Engineer: The target is a DUF4286 family protein from Chloroflexota.

Target sequence: MAVFYGVMVEVDPKEETAWNEWHTRQHIPKVLALPGFVRATKYRLDTANGDWRQYLTTYELVSREALDAYLQGEAVTRLRADHYHHFGHCTRQSRMILTPTVVVDKPIG

Starting minibinder: MKLDVKKMKDDVEKLFKKLEKKDLSPKEVFEKLKKFLEEKYGNPELSKVLDRGADFFSRNEIVNPKGVLVMFLIHLEELE

Predicted structure:
């Protein structure tokens, strides 16, 4: 059963371009190389309040067990410390776990 | 004045092995490792690294005591 791990990042506008380039090209691929990770989607929050820009990255995992293994292991600390080392001074994070419960499609014709 | 990062990492690993046997929380392990480094090496650059480590720890939940060790080893590399 698929589950999603969400990471919200608020970033200082002065560092936004550099953060996005590093985050997309360096950080996300390191996360995706870990067992159980399938795909990452990054969203920019266009209606956010405040001066800092907000991005939500969702990581799809093959199972809740795979997500739990990541969160309870050592790799999560290494990746979070890597992010903190590069951009901790100009970012803030929050995290969430998302389990799809229903998909409702628009009826065809 | 010069910091020996390899020795600091070795010392932290040795202390962690002793702490691991005591069933301490991640926070307790963090405080003991931080205090040990401050007392043994006392240095302004180390203090800056430890302050960043404390900020990291406050922002990122670490549920496994071994994660605290990993955090210290990574942050100490900043002094290399």
């Amino acid at each position: 059963m698929a589950v999603f791990y969400g990471v919200m990042v608020e970033v200082d506008p002065k560092e936004e371009t550099a953060w996005n380039e590093w985050h997309t090209r360096q950080h996300i691929p390191k996360v995706l190389a870990l067992p159980g990770f399938v795909r990452a989607t990054k969203y920019r929050l266009d209606t956010a309040n405040g001066d800092w820009r907000q991005y939500l990255t969702t990581y799809e995992l093959v199972s809740r067990e795979a997500l739990d293994a990541y969160l309870q292991g050592e790799a999560v600390t290494r990746l979070r410390a890597d992010h903190y080392h590069h951009f901790g001074h100009c970012t803030r994070q929050s995290r969430m776990i998302l389990t799809p419960t229903v998909v409702v499609d628009k009826p065809i014709g | 004045m010069k910091l020996d990062v390899k020795k600091m990492k070795d010392d932290v690993e040795k202390l962690f092995k002793k702490l691991e046997k005591k069933d301490l929380s991640p926070k307790e392990v963090f405080e003991k490792l931080k205090k040990f480094l401050e007392e043994k090496y006392g240095n302004p650059e180390l203090s800056k690294v430890l302050d960043r480590g404390a900020d990291f720890f406050s922002r990122n939940e670490i549920v496994n005591p071994k994660g605290v060790l990993v955090m210290f080893l990574i942050h100490l590399e900043e002094l290399e």

Analyst: All structures and binding changes here are computational predictions, not measurements.

Engineer: What does the swap p.Glu61Pro do, in the binder's loop between helices 3 and 4?

Analyst: Predicted binding is greatly improved, and the swap is kept. Both glutamate and proline hydrogen-bond through their backbone to target Arg80, so the contacts don't explain the gain. Proline restricts the backbone and may hold the loop in a shape that suits the target.

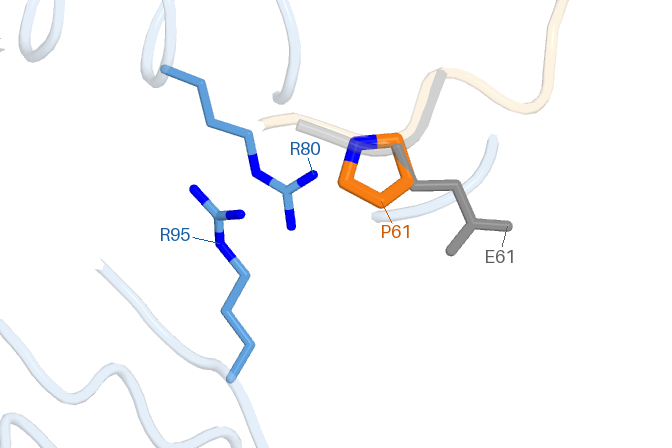
The swap p.Glu61Pro beside target Arg80 and Arg95, with the old side chain in gray, the new one in orange and target residues in blue. Dashes in these pictures mark polar contacts in a single prediction; a bond that most other predictions lack is treated as absent in the text.

Engineer: What about p.Phe56Met in helix 3 with p.Glu78Thr in helix 4?

Analyst: The modelled interaction gets weaker, so both are dropped. Binder Phe56 lies against target Thr77, Arg80, Ala81 and Tyr84, whereas the slimmer methionine misses Thr77. Binder Glu78 hydrogen-bonds to target His85, which threonine hardly reaches. Either loss could be responsible.

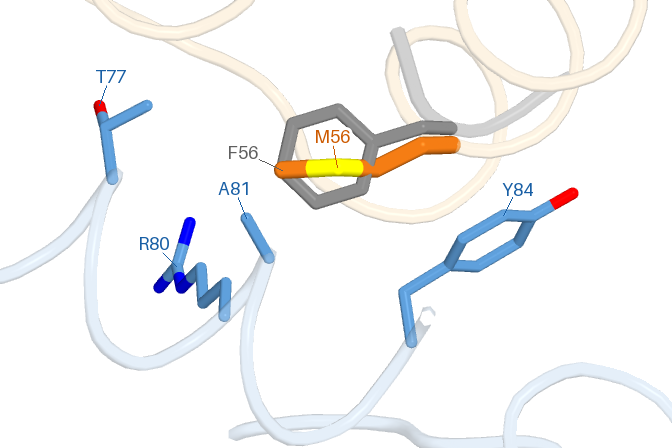
The swap p.Phe56Met among target Thr77, Arg80, Ala81 and Tyr84.

Engineer: How does p.Gly67Glu in helix 4 fare?

Analyst: It is computed to be strongly unfavorable and is discarded. The glycine just grazes target Thr77, and with glutamate the binder has no reliable placement. A negative charge may be unwelcome near the target's Glu74 and neighboring backbone carbonyls.

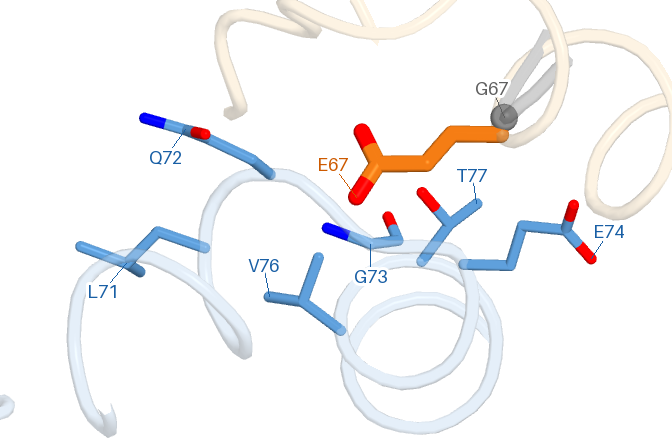
The swap p.Gly67Glu overlaid on the earlier design's pose, near target Leu71, Gly73, Glu74 and Thr77.

Engineer: The next step pairs p.Val63Asn in the loop with p.Glu78His.

Analyst: Predicted binding is essentially unchanged, and neither is kept. Binder Val63 only brushes target Leu71 and Gln72, while asparagine hydrogen-bonds to the former's backbone and rests against the latter. Binder His78 retains a hydrogen bond to target His85 and packs against it, and binder Arg52 gains a bond there too. However, binder Lys66 loses its salt bridge to target Glu74, and binder Val70 leaves target Thr77. The gains and losses may cancel.

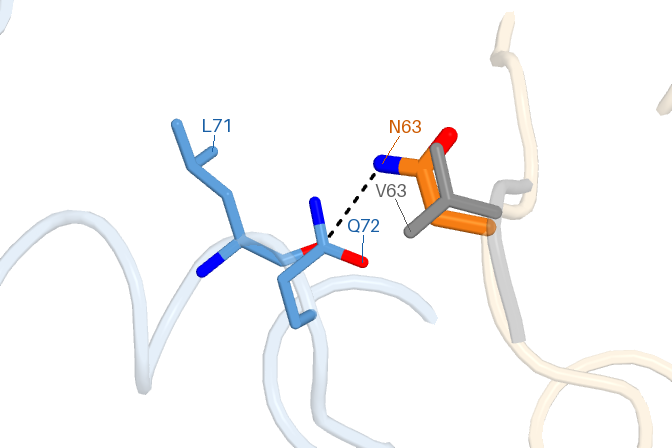
The swap p.Val63Asn beside target Leu71 and Gln72.

Engineer: And p.Asn60Asp, in the same loop?

Analyst: That is expected to hurt badly, so asparagine stays. Binder Asn60 sits against target Arg80 and hydrogen-bonds to target Arg95, but the variant yields no trustworthy complex. Although an acid looks attractive beside arginines, aspartate gives up the amide's hydrogen-bond donor, which the loop may need for its shape.

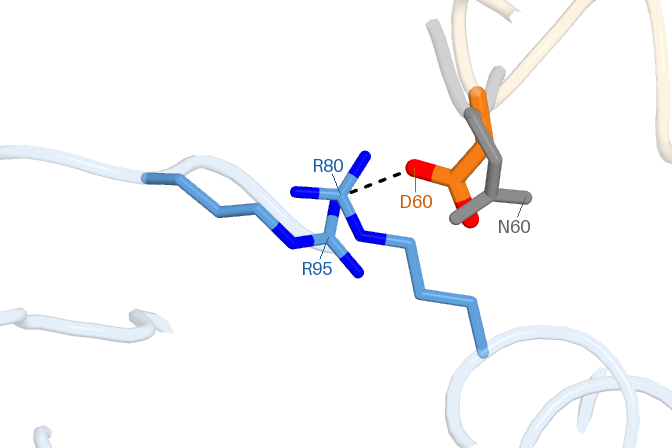
The swap p.Asn60Asp with target Arg80 and Arg95.

Engineer: What happens with p.Arg59Leu in helix 3?

Analyst: Predicted binding is reduced, and arginine remains. Binder Arg59 lies on target Tyr84, hydrogen-bonds to the backbone of target Gly88 and Thr91, and bonds through its own backbone to target Arg95. Leucine only skims Tyr84 and Arg95. Binder Pro61 also loses its bond to target Arg80, and binder Val70 its contact with target Thr77. The site seems to call for a long hydrogen-bond donor.

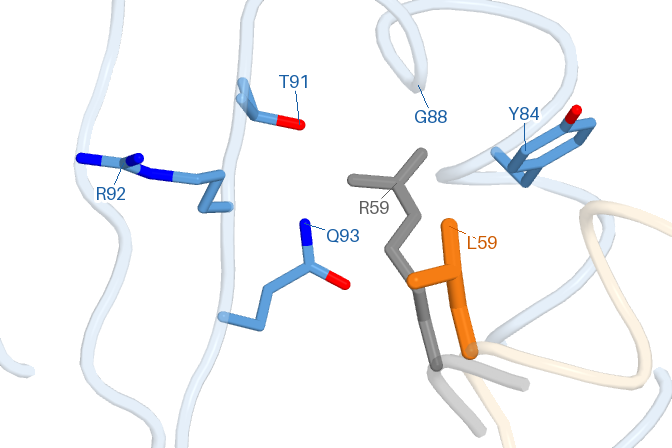
The swap p.Arg59Leu near target Tyr84, Gly88 and Thr91.

Engineer: Back at binder position 67, what does p.Gly67Gln do?

Analyst: The modelled interaction gets stronger, making this the best design so far. Where glycine scarcely meets target Thr77, glutamine hydrogen-bonds to the backbone of target Leu71 and Gly73. Its neutral amide can donate to carbonyls, which probably sets it apart from the similarly sized glutamate. Meanwhile, target Arg95 gains packing from binder Pro61 and loses its bond to the backbone of binder Arg59.

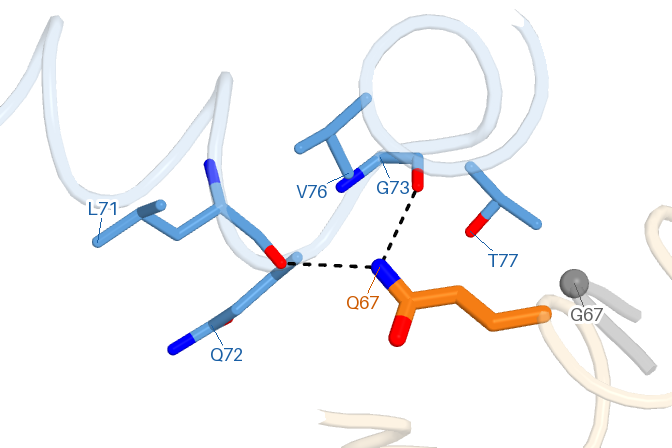
The swap p.Gly67Gln beside target Leu71, Gln72, Gly73 and Thr77.

Engineer: And p.Gln67Arg at that same spot?

Analyst: Predicted binding is sharply reduced, so glutamine stays. No dependable pose replaces the one with bonds to target Leu71 and Gly73. Arginine can donate hydrogen bonds too, but it may be too long, or its charge may be poorly suited near target Arg80.

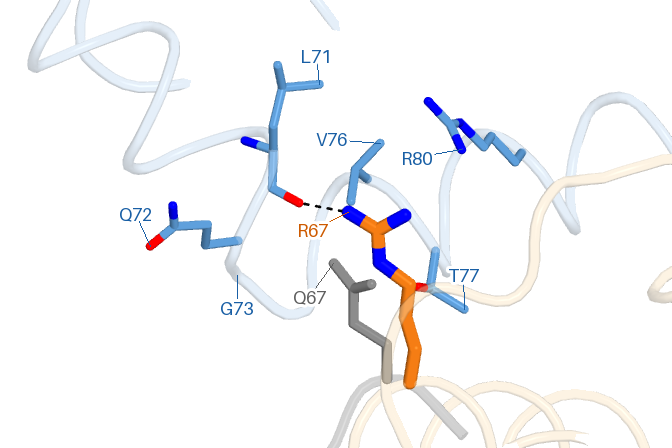
The swap p.Gln67Arg near target Leu71, Gly73, Thr77 and Arg80.

Engineer: Suppose p.Arg52Gln in helix 3 comes with p.Val70Ala and p.Ile74Phe in helix 4.

Analyst: The set is computed to be highly unfavorable and is dropped. Binder residue 52 keeps its backbone bond to target Tyr84. The smaller binder Ala70 still touches target Glu74 but loses Thr77, while binder Phe74 keeps target Ala81 and trades Arg78 for Asp82. The salt bridge from binder Lys66 to target Glu74 also goes, although binder Glu78 gains a bond and packing with target His85. Helix 4 may fit less well, but no single swap can be blamed.

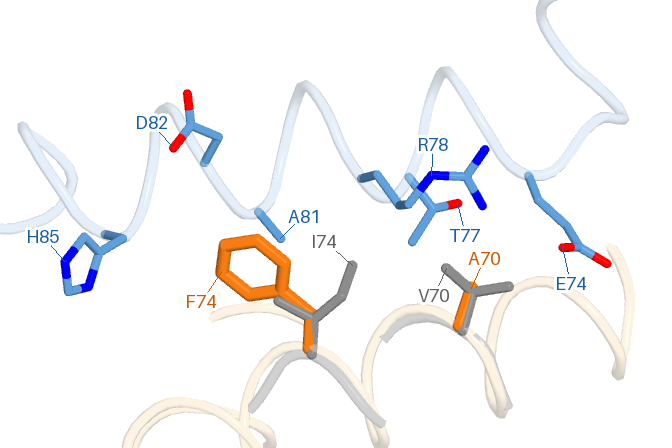
The swaps p.Ile74Phe and p.Val70Ala facing target Glu74, Thr77, Arg78, Ala81 and Asp82.

Engineer: What about p.Arg52Lys, p.Ile62Phe and p.Lys66Gln together?

Analyst: They are expected to hurt a great deal, and none is kept. Beforehand, binder Arg52 bonds through its backbone to target Tyr84, the binder's loop residue Ile62 has no lasting target contact, and Lys66 in its helix 4 forms a salt bridge with target Glu74. Glutamine cannot supply that charge, which may contribute, but the variant's placement is too uncertain to tell.

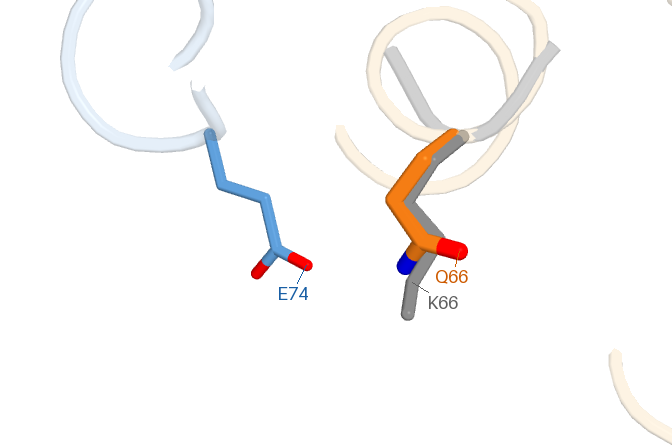
The swap p.Lys66Gln overlaid on the earlier design's pose, beside target Glu74.

Engineer: This step combines p.Asn60Gly and p.Asn64Ser in the loop with p.Gln67Gly.

Analyst: The modelled interaction gets much weaker, so the best design so far stands. Binder Asn60's hold on target Arg80 and Arg95, binder Asn64's bond to the backbone of target Gln72, and binder Gln67's bonds to target Leu71 and Gly73 all give way to glancing contacts. Binder Val63 also comes off target Gln72. The smaller residues probably cannot reach their partners, though their shares of the loss are unclear.

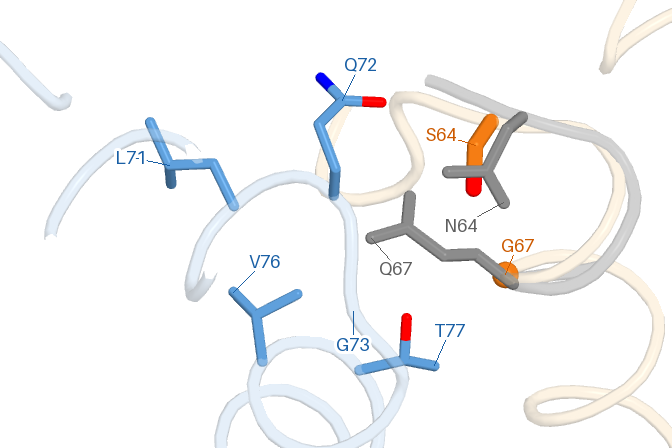
The swaps p.Gln67Gly and p.Asn64Ser near target Leu71, Gln72 and Gly73.

Engineer: How does p.Val63Glu do in the loop?

Analyst: It leaves predicted binding about the same, and valine is retained. Either side chain rests on target Gln72, and an added hydrogen bond from binder Asn64 to that residue brings no clear benefit. Binder position 63 appears tolerant.

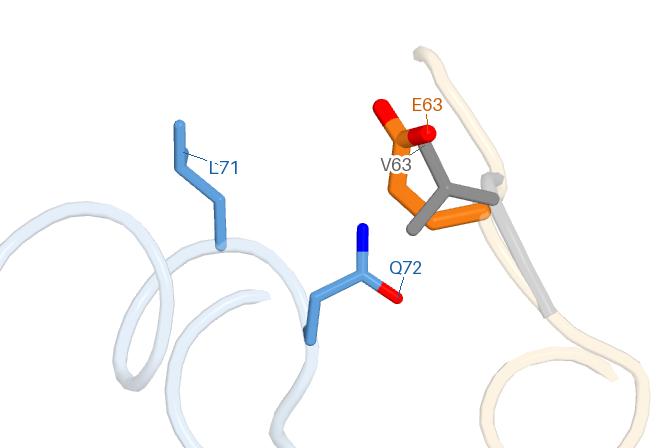
The swap p.Val63Glu beside target Leu71 and Gln72.

Engineer: What comes of p.Lys66Arg, p.His75Phe and p.Glu78Leu, all in helix 4?

Analyst: Predicted binding is improved, and all three carry forward. Binder Arg66 preserves lysine's packing and salt bridge with target Glu74. Binder His75 makes only faint contact with target Tyr84, whereas phenylalanine settles against both Tyr84 and His85. Binder Leu78 also packs against target His85, which glutamate only brushes in the preceding design. Better coverage of these rings is a plausible cause, but this step doesn't separate the swaps.

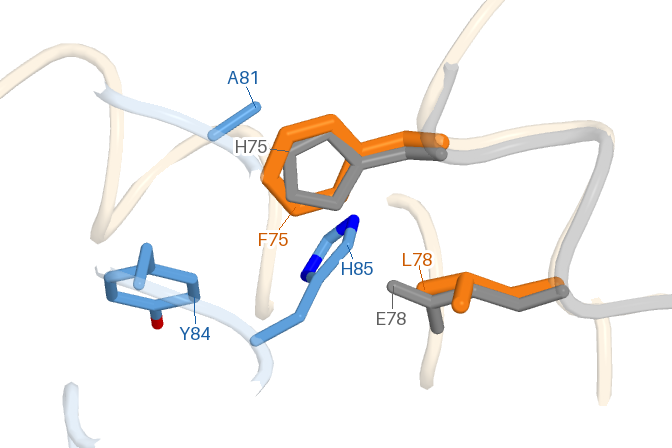
The swaps p.His75Phe and p.Glu78Leu with target Ala81, Tyr84 and His85.

Engineer: On that design, what do p.Asn60Asp and p.Phe75Leu do?

Analyst: The pair is computed to be very unfavorable and is discarded. Binder Asp60 stays against target Arg80 and turns the hydrogen bond with target Arg95 into a salt bridge. Binder Leu75 loses phenylalanine's contacts with target Tyr84 and His85. Both may contribute, since aspartate alone is also expected to hurt, and a new salt bridge doesn't guarantee a gain.

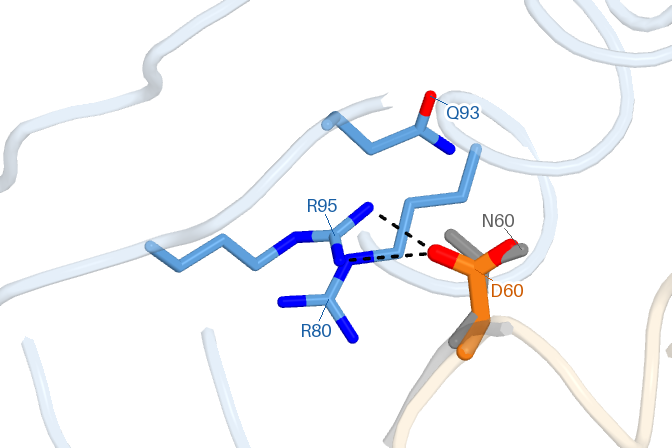
The swap p.Asn60Asp near target Arg80, Gln93 and Arg95.

Engineer: And p.Phe75Val by itself?

Analyst: Predicted binding is greatly reduced, so phenylalanine stays. Valine makes no consistent target contact, and binder Arg52 also loses its backbone bond and packing with target Tyr84. This single swap suggests that being hydrophobic is not enough here, and that it takes a large ring to span target Tyr84 and His85.

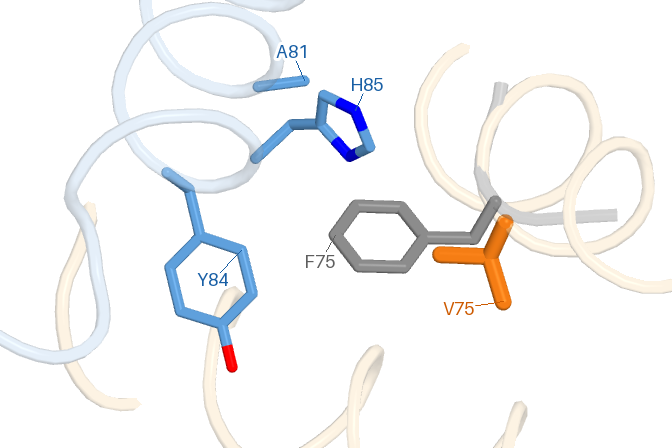
The swap p.Phe75Val facing target Ala81, Tyr84 and His85.

Engineer: What about p.Ser58Asn in helix 3 with p.Leu78Glu?

Analyst: Together they are expected to help, giving a new best design so far. Binder residue 58 has no sustained target contact before or after. The restored binder Glu78 packs against target His85 as leucine does, and adds a hydrogen bond to it. That bond may explain the gain, though an indirect effect of binder Asn58 remains possible.

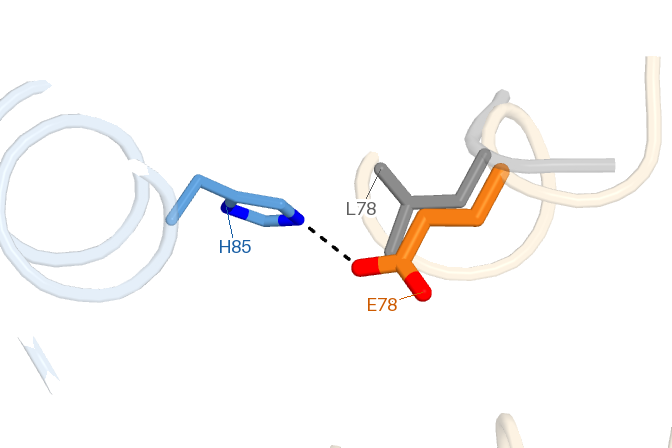
The swap p.Leu78Glu beside target His85.

Engineer: How does p.Lys18Glu in helix 1 fare?

Analyst: The modelled interaction is about as strong as before, and the swap is not kept. Neither residue engages the target, which probably explains why reversing the charge matters so little.

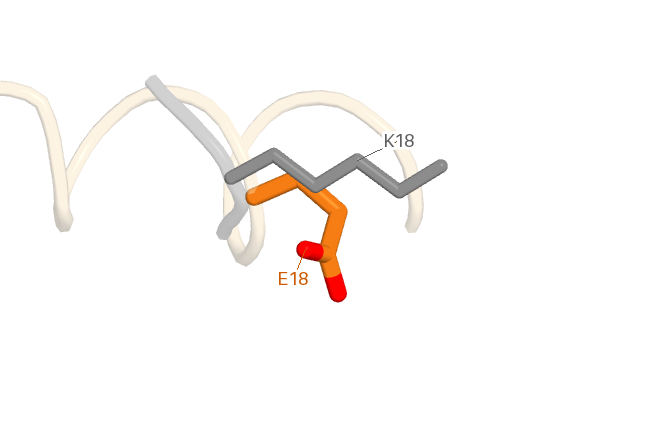
The swap p.Lys18Glu, with no target residue near enough to draw.

Engineer: Which design is best overall?

Analyst: The one carrying p.Ser58Asn, p.Glu61Pro, p.Lys66Arg, p.Gly67Gln and p.His75Phe, with binder position 78 back at its original glutamate. Its predicted binding is greatly improved over the start, and its interface is modelled with confidence.

Final sequence: MKLDVKKMKDDVEKLFKKLEKKDLSPKEVFEKLKKFLEEKYGNPELSKVLDRGADFFNRNPIVNPRQVLVMFLIFLEELE

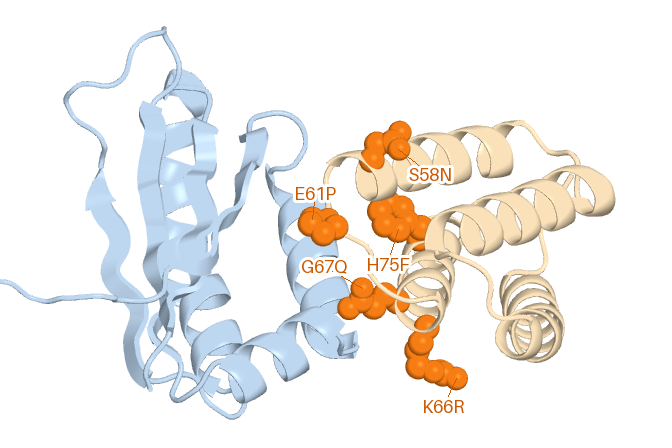
The whole final complex, with the target in pale blue, the binder in pale orange and side chains that differ from the start as orange spheres.

Engineer: So what does this target want from a binder?

Analyst: The predictions favor hydrophobic packing along the target helix from Thr77 to His85, supplied by binder Phe56, Val70, Ile74 and Phe75, with the clearest case for an aromatic ring at 75. Around that patch, binder Asp55 and the backbone of binder Arg52 hydrogen-bond to target Tyr84, and binder Glu78 to target His85.

They also favor polar side chains that reach the target's backbone: binder Arg59 to target Gly88 and Thr91, binder Asn64 to target Gln72, and binder Gln67 to target Leu71 and Gly73. The binder loop does best with neutral Asn60 and rigid Pro61 beside target Arg80 and Arg95, and a positive residue at binder position 66 complements target Glu74. Binder positions 18 and 63 look tolerant.

On the binder, the predictions argue against aspartate at 60, glutamate or arginine at 67, leucine at 59 and smaller aliphatic residues at 75. Where a neutral amide already fits, they favor keeping it, even when a nearby target charge seems to invite a salt bridge.